# Side-chain substitutions in a minibinder against NusB

The surface this binder covers is mostly helical, with exposed phenylalanines among polar side chains and adjoining loops. It belongs to the transcription antitermination protein NusB from Rhodospirillaceae. The binder, a 66-residue minibinder, meets it with its first and third helices. All structures and binding outcomes here are predictions from modelled complexes, not measurements.

Target sequence: MTDKKQKTPGPTPRQLARIAAAQALFQQDFNKVTTARLILDFRQSYLEPNTDEILFAQLVDAAAERMPELDAIISANLSEGWTIERIDPVLRAILRVGITELMAMLDVPARVVITEYVDVAHAFFGGKEPGMVNGLLDKVARTIRDAEFS

Starting binder: MLDRARELAEYLYERVKELYSPGEAREFLRIIEGIFAPSDDESEIIQALNREGFRYLYEAQARARQ

Modelled complex:
Amino acid sequence: MTDKKQKTPGPTPRQLARIAAAQALFQQDFNKVTTARLILDFRQSYLEPNTDEILFAQLVDAAAERMPELDAIISANLSEGWTIERIDPVLRAILRVGITELMAMLDVPARVVITEYVDVAHAFFGGKEPGMVNGLLDKVARTIRDAEFS
Amino acid sequence: MLDRARELAEYLYERVKELYSPGEAREFLRIIEGIFAPSDDESEIIQALNREGFRYLYEAQARARQ
Repeated sequence: MTDKKQKTPGPTPRQLARIAAAQALFQQDFNKVTTARLILDFRQSYLEPNTDEILFAQLVDAAAERMPELDAIISANLSEGWTIERIDPVLRAILRVGITELMAMLDVPARVVITEYVDVAHAFFGGKEPGMVNGLLDKVARTIRDAEFS
Repeated sequence: MLDRARELAEYLYERVKELYSPGEAREFLRIIEGIFAPSDDESEIIQALNREGFRYLYEAQARARQ
């Protein structure tokens, strides 16, 4: 019953980059600007001071370049009756960045990537969404990172 | 005019209403109104909405974890 821990360490520079990348892709759903302008705007006035800005820009660029493929992957792995247009737009953004990192950042183990994006989902949702991120990213990782799972 | 900004504001306000008390949600609505009032630049408005909205969403979960 006693709460011994009053404070959790804040997000790492890389985790701040992941959160910010999700925010950027979410914003891009509403804002008709180029990816370069989006990245510039975030770097100028939006990112927390200790954000890994290199990882942020890499994630946003890679996701934007492959958006139709990312959306096809998400659509193929959603539960019956769900479409990508019906899921929460913040959840959609988290999935987009998570798949991007699985595809593009091979130096980070897939299970670490999955855990990091489940944590991002916990930052914004208290319901089923973190479990959905875990399940979808696990399915995708088993396909595109299969060597890590055998 | 400003259709995408209004759509974003509606989404954020609905999320804030789900996560916060009515008084706190009304405070967020005042923030939204303050963002729209001085500007007619939709990109600038969307950036401000996104910044304030994500701060609210993030803080709601941080408070729940304490």

Each design makes one substitution in the baseline, meaning the best binder so far, and is compared with it. The starting binder is the first baseline.

## R15->Y

Q: Would the R15->Y variant be a stronger or a weaker candidate for binding?

A: Much weaker, the prediction suggests. In helix 1, the binder's R15 forms a salt bridge with target D88, hydrogen bonds to the backbone of F124 and rests against F125. With tyrosine, the binder has no reliable modelled position, plausibly because a neutral ring cannot supply the charge that pairs with D88.

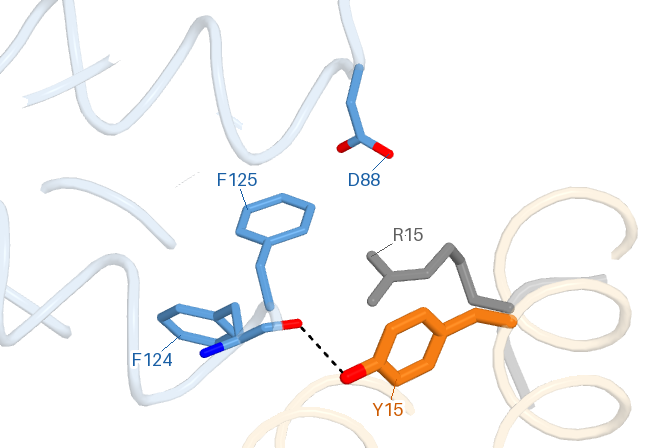
R15->Y, with the old side chain in gray, the new one in orange and target residues D88, F124 and F125 in blue. Dashes in these pictures mark polar contacts in a single prediction; the text follows the consensus of the predictions, so the two can differ.

## Y11->L

Q: Does the Y11->L variant bind more tightly or more loosely than the baseline?

A: Far more loosely, by prediction. Binder Y11, in helix 1, lies against target F26, D88, P89 and V90 and hydrogen bonds to D88. The leucine design yields no dependable complex. A shorter, branched side chain probably cannot span this patch as a flat ring does.

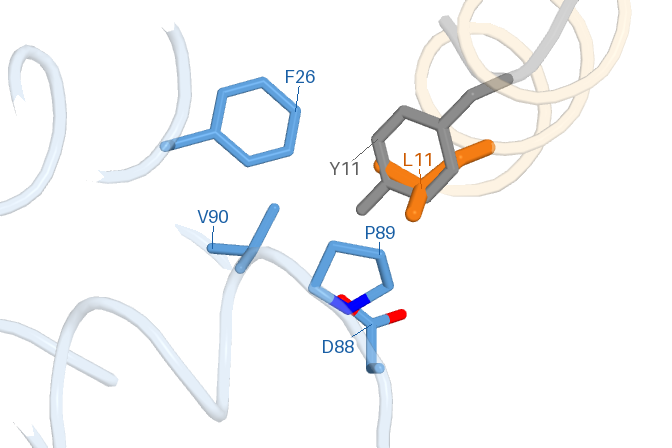
Y11->L beside target F26, D88, P89 and V90.

## E7->R

Q: What's the binding verdict on E7->R?

A: Indifferent: no real change is predicted. Binder E7, in helix 1, leans on target F30, which arginine only grazes. Elsewhere, binder R4 gains a hydrogen bond to the F30 backbone, and binder N50 loses its bond to target Q27. Charge at position 7 seems to matter little.

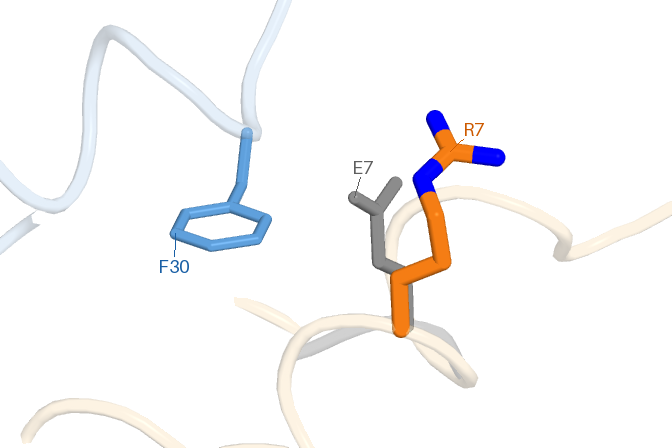
E7->R next to target F30.

## R4->H

Q: What would you expect if R4->H were applied to the binder?

A: Expect roughly unchanged binding. Near the start of helix 1, arginine touches target F30, whereas histidine touches target K32. The hydrogen bond from binder N50 to target Q27 again disappears without evident cost.

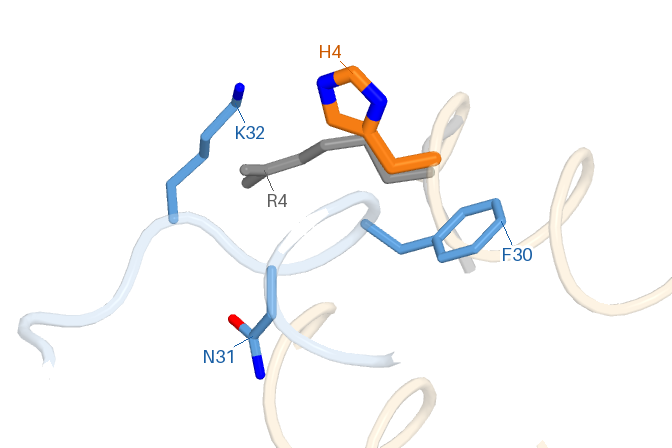
R4->H with target F30, N31 and K32.

## Q66->N

Q: Does Q66->N strengthen or weaken the complex?

A: It is predicted to do neither. The binder's last residue sits in a loop, and neither amide keeps a lasting contact with the target, so shortening it presumably leaves the interface alone.

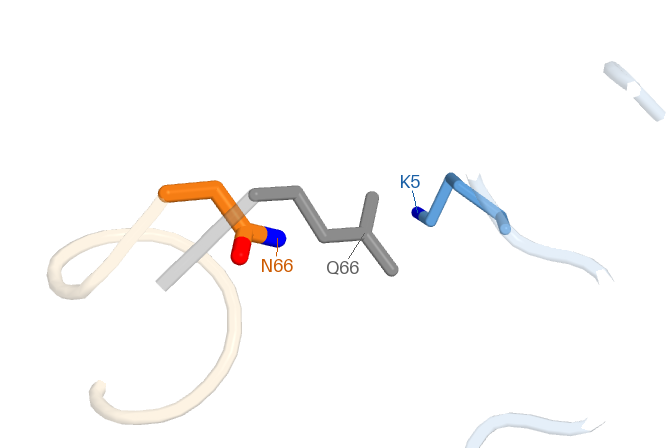
Q66->N shown with target K5.

## R15->L

Q: Is R15->L an upgrade?

A: No, a large predicted downgrade. Leucine can offer neither arginine's salt bridge to target D88 nor its hydrogen bond to the F124 backbone, and no trustworthy binding arrangement emerges. As with tyrosine, a nonpolar surface appears to be a poor replacement for the positive charge.

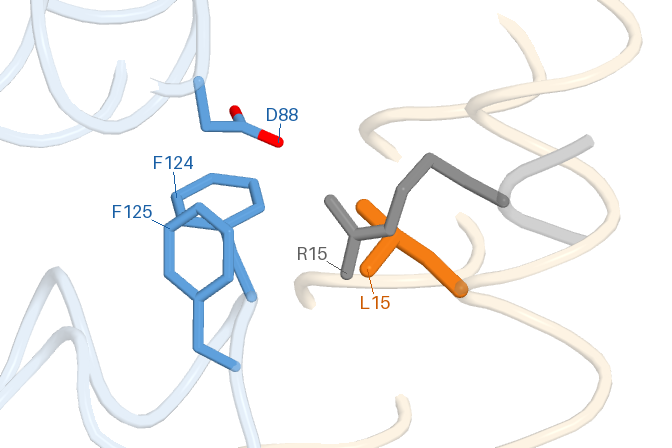
R15->L beside target D88, F124 and F125.

## Q47->L

Q: Would Q47->L make a stronger or a weaker candidate?

A: Neither; it seems equivalent in the prediction. In helix 3, the binder's Q47 hydrogen bonds to target D41, while leucine settles against target Y46 instead. The new nonpolar contact may offset the lost polar one.

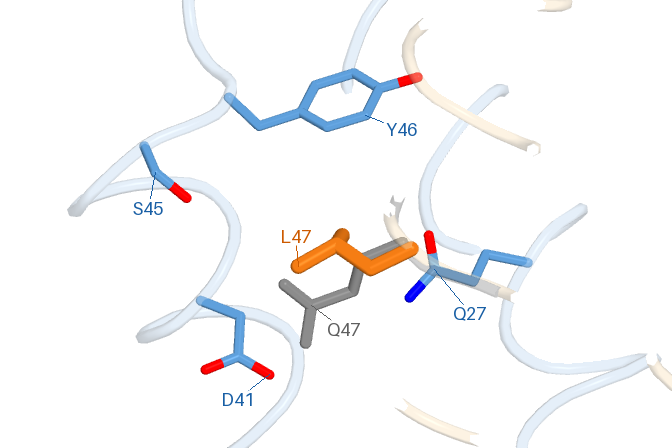
Q47->L among target Q27, D41, S45 and Y46.

## N50->L

Q: Does the N50->L variant hold the target more tightly or more loosely than the baseline?

A: Much more loosely, as computed. Binder N50, in helix 3, sits against target Q27 and Y46 and hydrogen bonds to Q27. With leucine, the binder's placement becomes uncertain. Other designs lose that bond harmlessly, so asparagine's compact shape and general polarity may matter more than the bond itself.

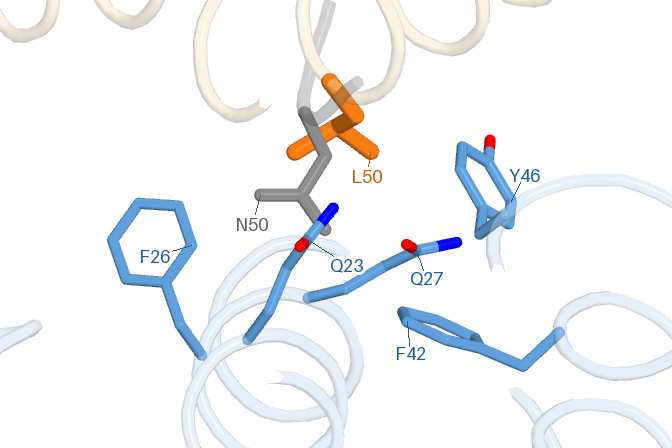
N50->L among target Q23, F26, Q27, F42 and Y46.

## S43->A

Q: What's the verdict on S43->A?

A: Unfavorable: weaker predicted binding. The binder's S43, in helix 3, hydrogen bonds to target N31. Alanine lacks the hydroxyl and only brushes N31, which likely accounts for the decline.

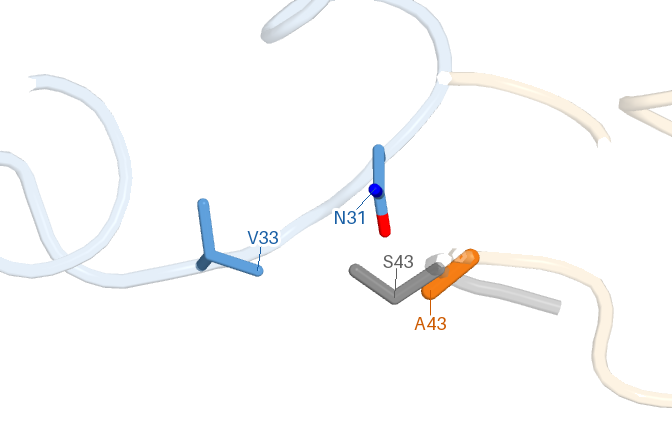
S43->A near target N31 and V33.

## N50->Y

Q: What would you expect from N50->Y?

A: Expect much weaker binding. Asparagine fits against target Q27 and Y46, but tyrosine leaves the binder without a convincing bound position. Its ring can hydrogen bond through the hydroxyl, yet is probably too bulky for this site.

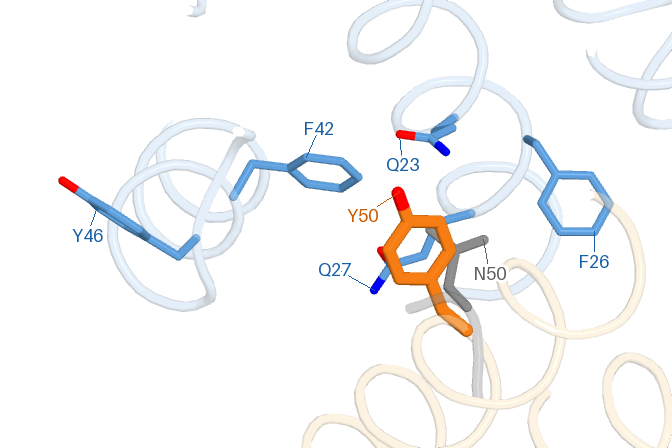
N50->Y with target Q23, F26, Q27, F42 and Y46.

## F54->I

Q: Does F54->I strengthen or weaken the complex?

A: It weakens the modelled complex. From helix 3, binder F54 reaches target Q23, F26, V90 and F124. Isoleucine loses V90 while keeping the rest, suggesting that it fills this largely hydrophobic site less completely.

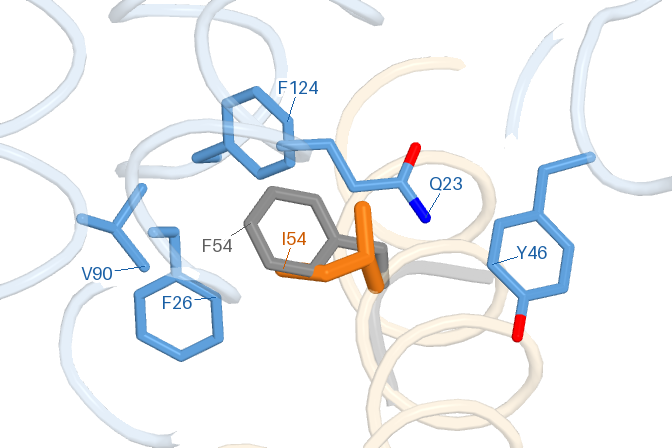
F54->I among target Q23, F26, Y46, V90 and F124.

## L8->M

Q: Is L8->M an upgrade?

A: Yes, a large predicted upgrade. Leucine and methionine at this helix 1 position both lie against target F26 and F30, so the contacts alone do not explain the gain. Methionine's longer, flexible chain may fit the rings more closely. This design becomes the baseline, and M8 is carried forward.

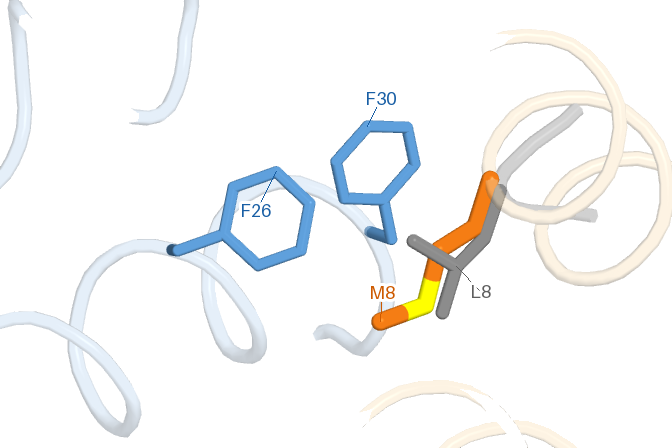
L8->M beside target F26 and F30.

## L12->F

Q: Would the L12->F variant be a stronger or a weaker candidate?

A: Stronger, the prediction suggests. In helix 1, binder L12 hardly reaches target F26, whereas phenylalanine rests against it. The added aromatic contact seems to outweigh the loss of the hydrogen bond between binder Q47 and target D41. The baseline now carries L8->M + L12->F.

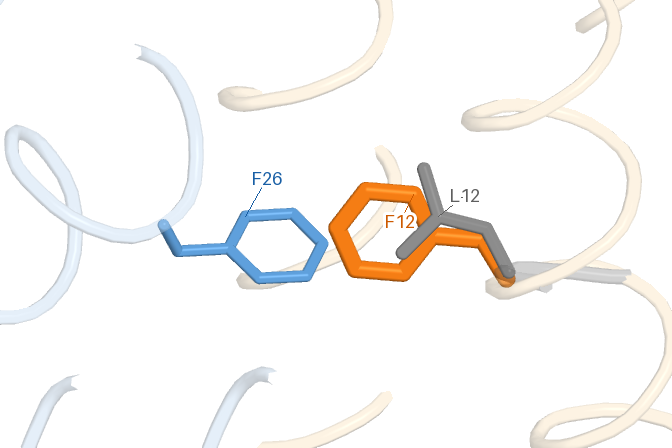
L12->F next to target F26.

## Y11->F

Q: Does the Y11->F variant bind more tightly or more loosely than the baseline?

A: Neither; it is predicted to bind about as well. Phenylalanine gives up tyrosine's contact and hydrogen bond with target D88 but still covers F26, P89 and V90. Set beside the leucine result, this points to the ring as the essential feature. The baseline keeps Y11.

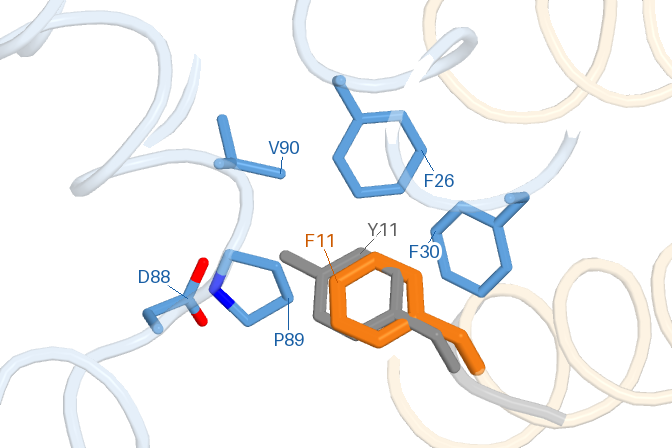
Y11->F with target F26, F30, D88, P89 and V90.

## F54->L

Q: What's the binding verdict on F54->L?

A: Unfavorable: far weaker predicted binding. Leucine still meets target Q23 and F124 but loses F26 and V90. Binder Q47 regains its hydrogen bond to target D41, and binder N50 now touches target F26, without making up the difference. Losing F26 at position 54 may explain why leucine costs more than isoleucine, although their baselines differ.

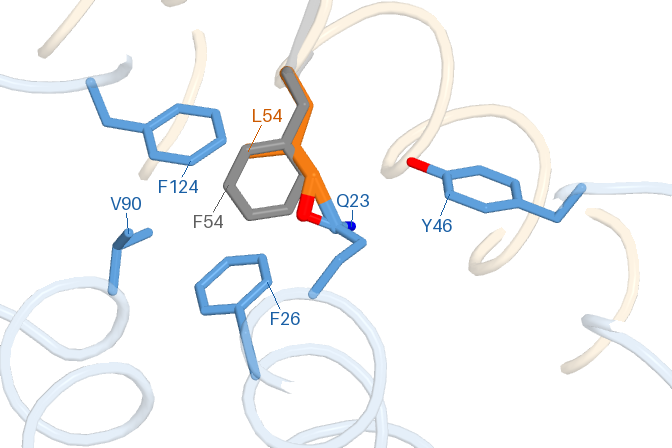
F54->L among target Q23, F26, Y46, V90 and F124.

## R4->L

Q: What would you expect if R4->L were applied?

A: Expect about the same binding. Leucine keeps arginine's contact with target F30 and adds K32, to no clear benefit. Together with the histidine result, this suggests a tolerant position. R4 stays in the baseline.

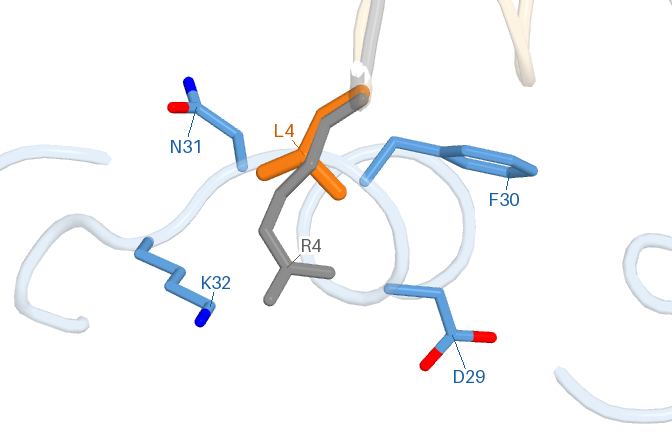
R4->L near target D29, F30, N31 and K32.

## E7->Q

Q: Does E7->Q strengthen or weaken the complex?

A: Neither, as modelled. Glutamine lies against target F30 just as glutamate does, so this contact apparently needs no negative charge. The baseline retains E7.

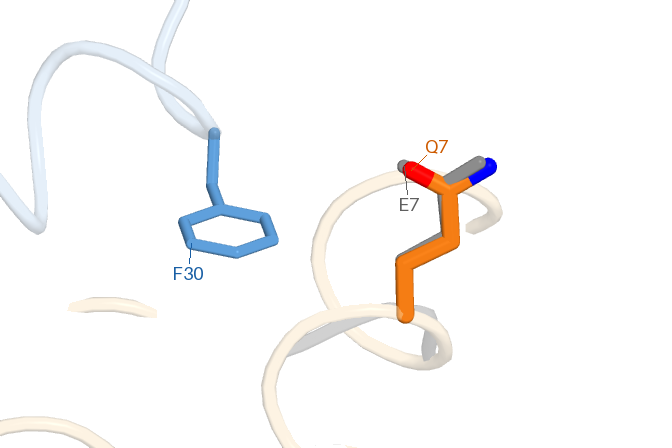
E7->Q beside target F30.

## R15->K

Q: Is R15->K an upgrade?

A: No, more of a predicted sidegrade. Lysine preserves the salt bridge to target D88 while dropping arginine's hydrogen bond to the F124 backbone and its contact with F125. Since both uncharged replacements fare far worse, the charge pair appears to be what counts. The baseline keeps R15.

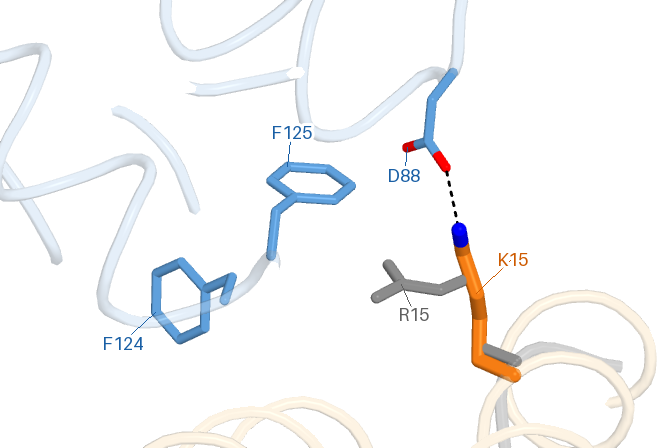
R15->K with target D88, F124 and F125.

## The final design: L8->M + L12->F

The best design overall carries L8->M + L12->F, both in helix 1. It is predicted to bind far better than the starting binder, and its interface is modelled with confidence.

Final binder: MLDRAREMAEYFYERVKELYSPGEAREFLRIIEGIFAPSDDESEIIQALNREGFRYLYEAQARARQ

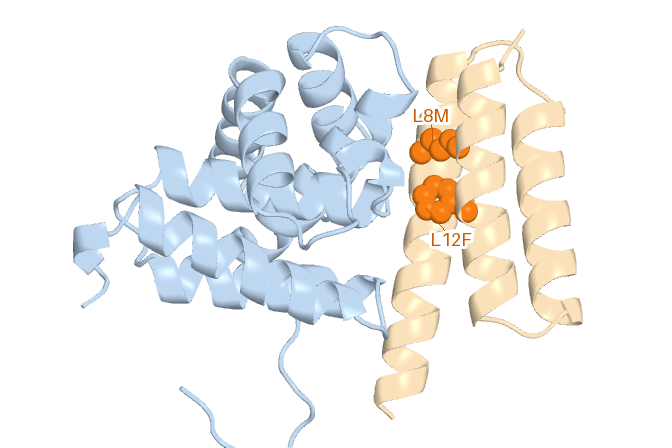
The whole final complex, with the target in pale blue, the binder in pale orange and the side chains from L8->M + L12->F as orange spheres.

## What NusB wants from a binder

The predictions favor close hydrophobic packing around target F26, which binder positions 8, 11, 12 and 54 all touch. They prefer methionine at 8, phenylalanine at 12 and 54, and either tyrosine or phenylalanine at 11. Leucine does worse at each, so shape and reach seem to matter beyond simple hydrophobicity.

Around that core, they favor a positive side chain at binder position 15 to pair with target D88, and serine at 43 to hydrogen bond with target N31. At binder position 50 they favor the small, polar asparagine, which in the final complex touches target Q27 and hydrogen bonds to target Y46.

The changes to avoid, by prediction, are removing the charge at binder position 15, replacing the rings at 11 or 54 with branched aliphatic chains, dropping the hydroxyl at 43, and putting a nonpolar or bulky residue at 50. Binder positions 4, 7, 47 and 66 accept the substitutions tried with little predicted effect.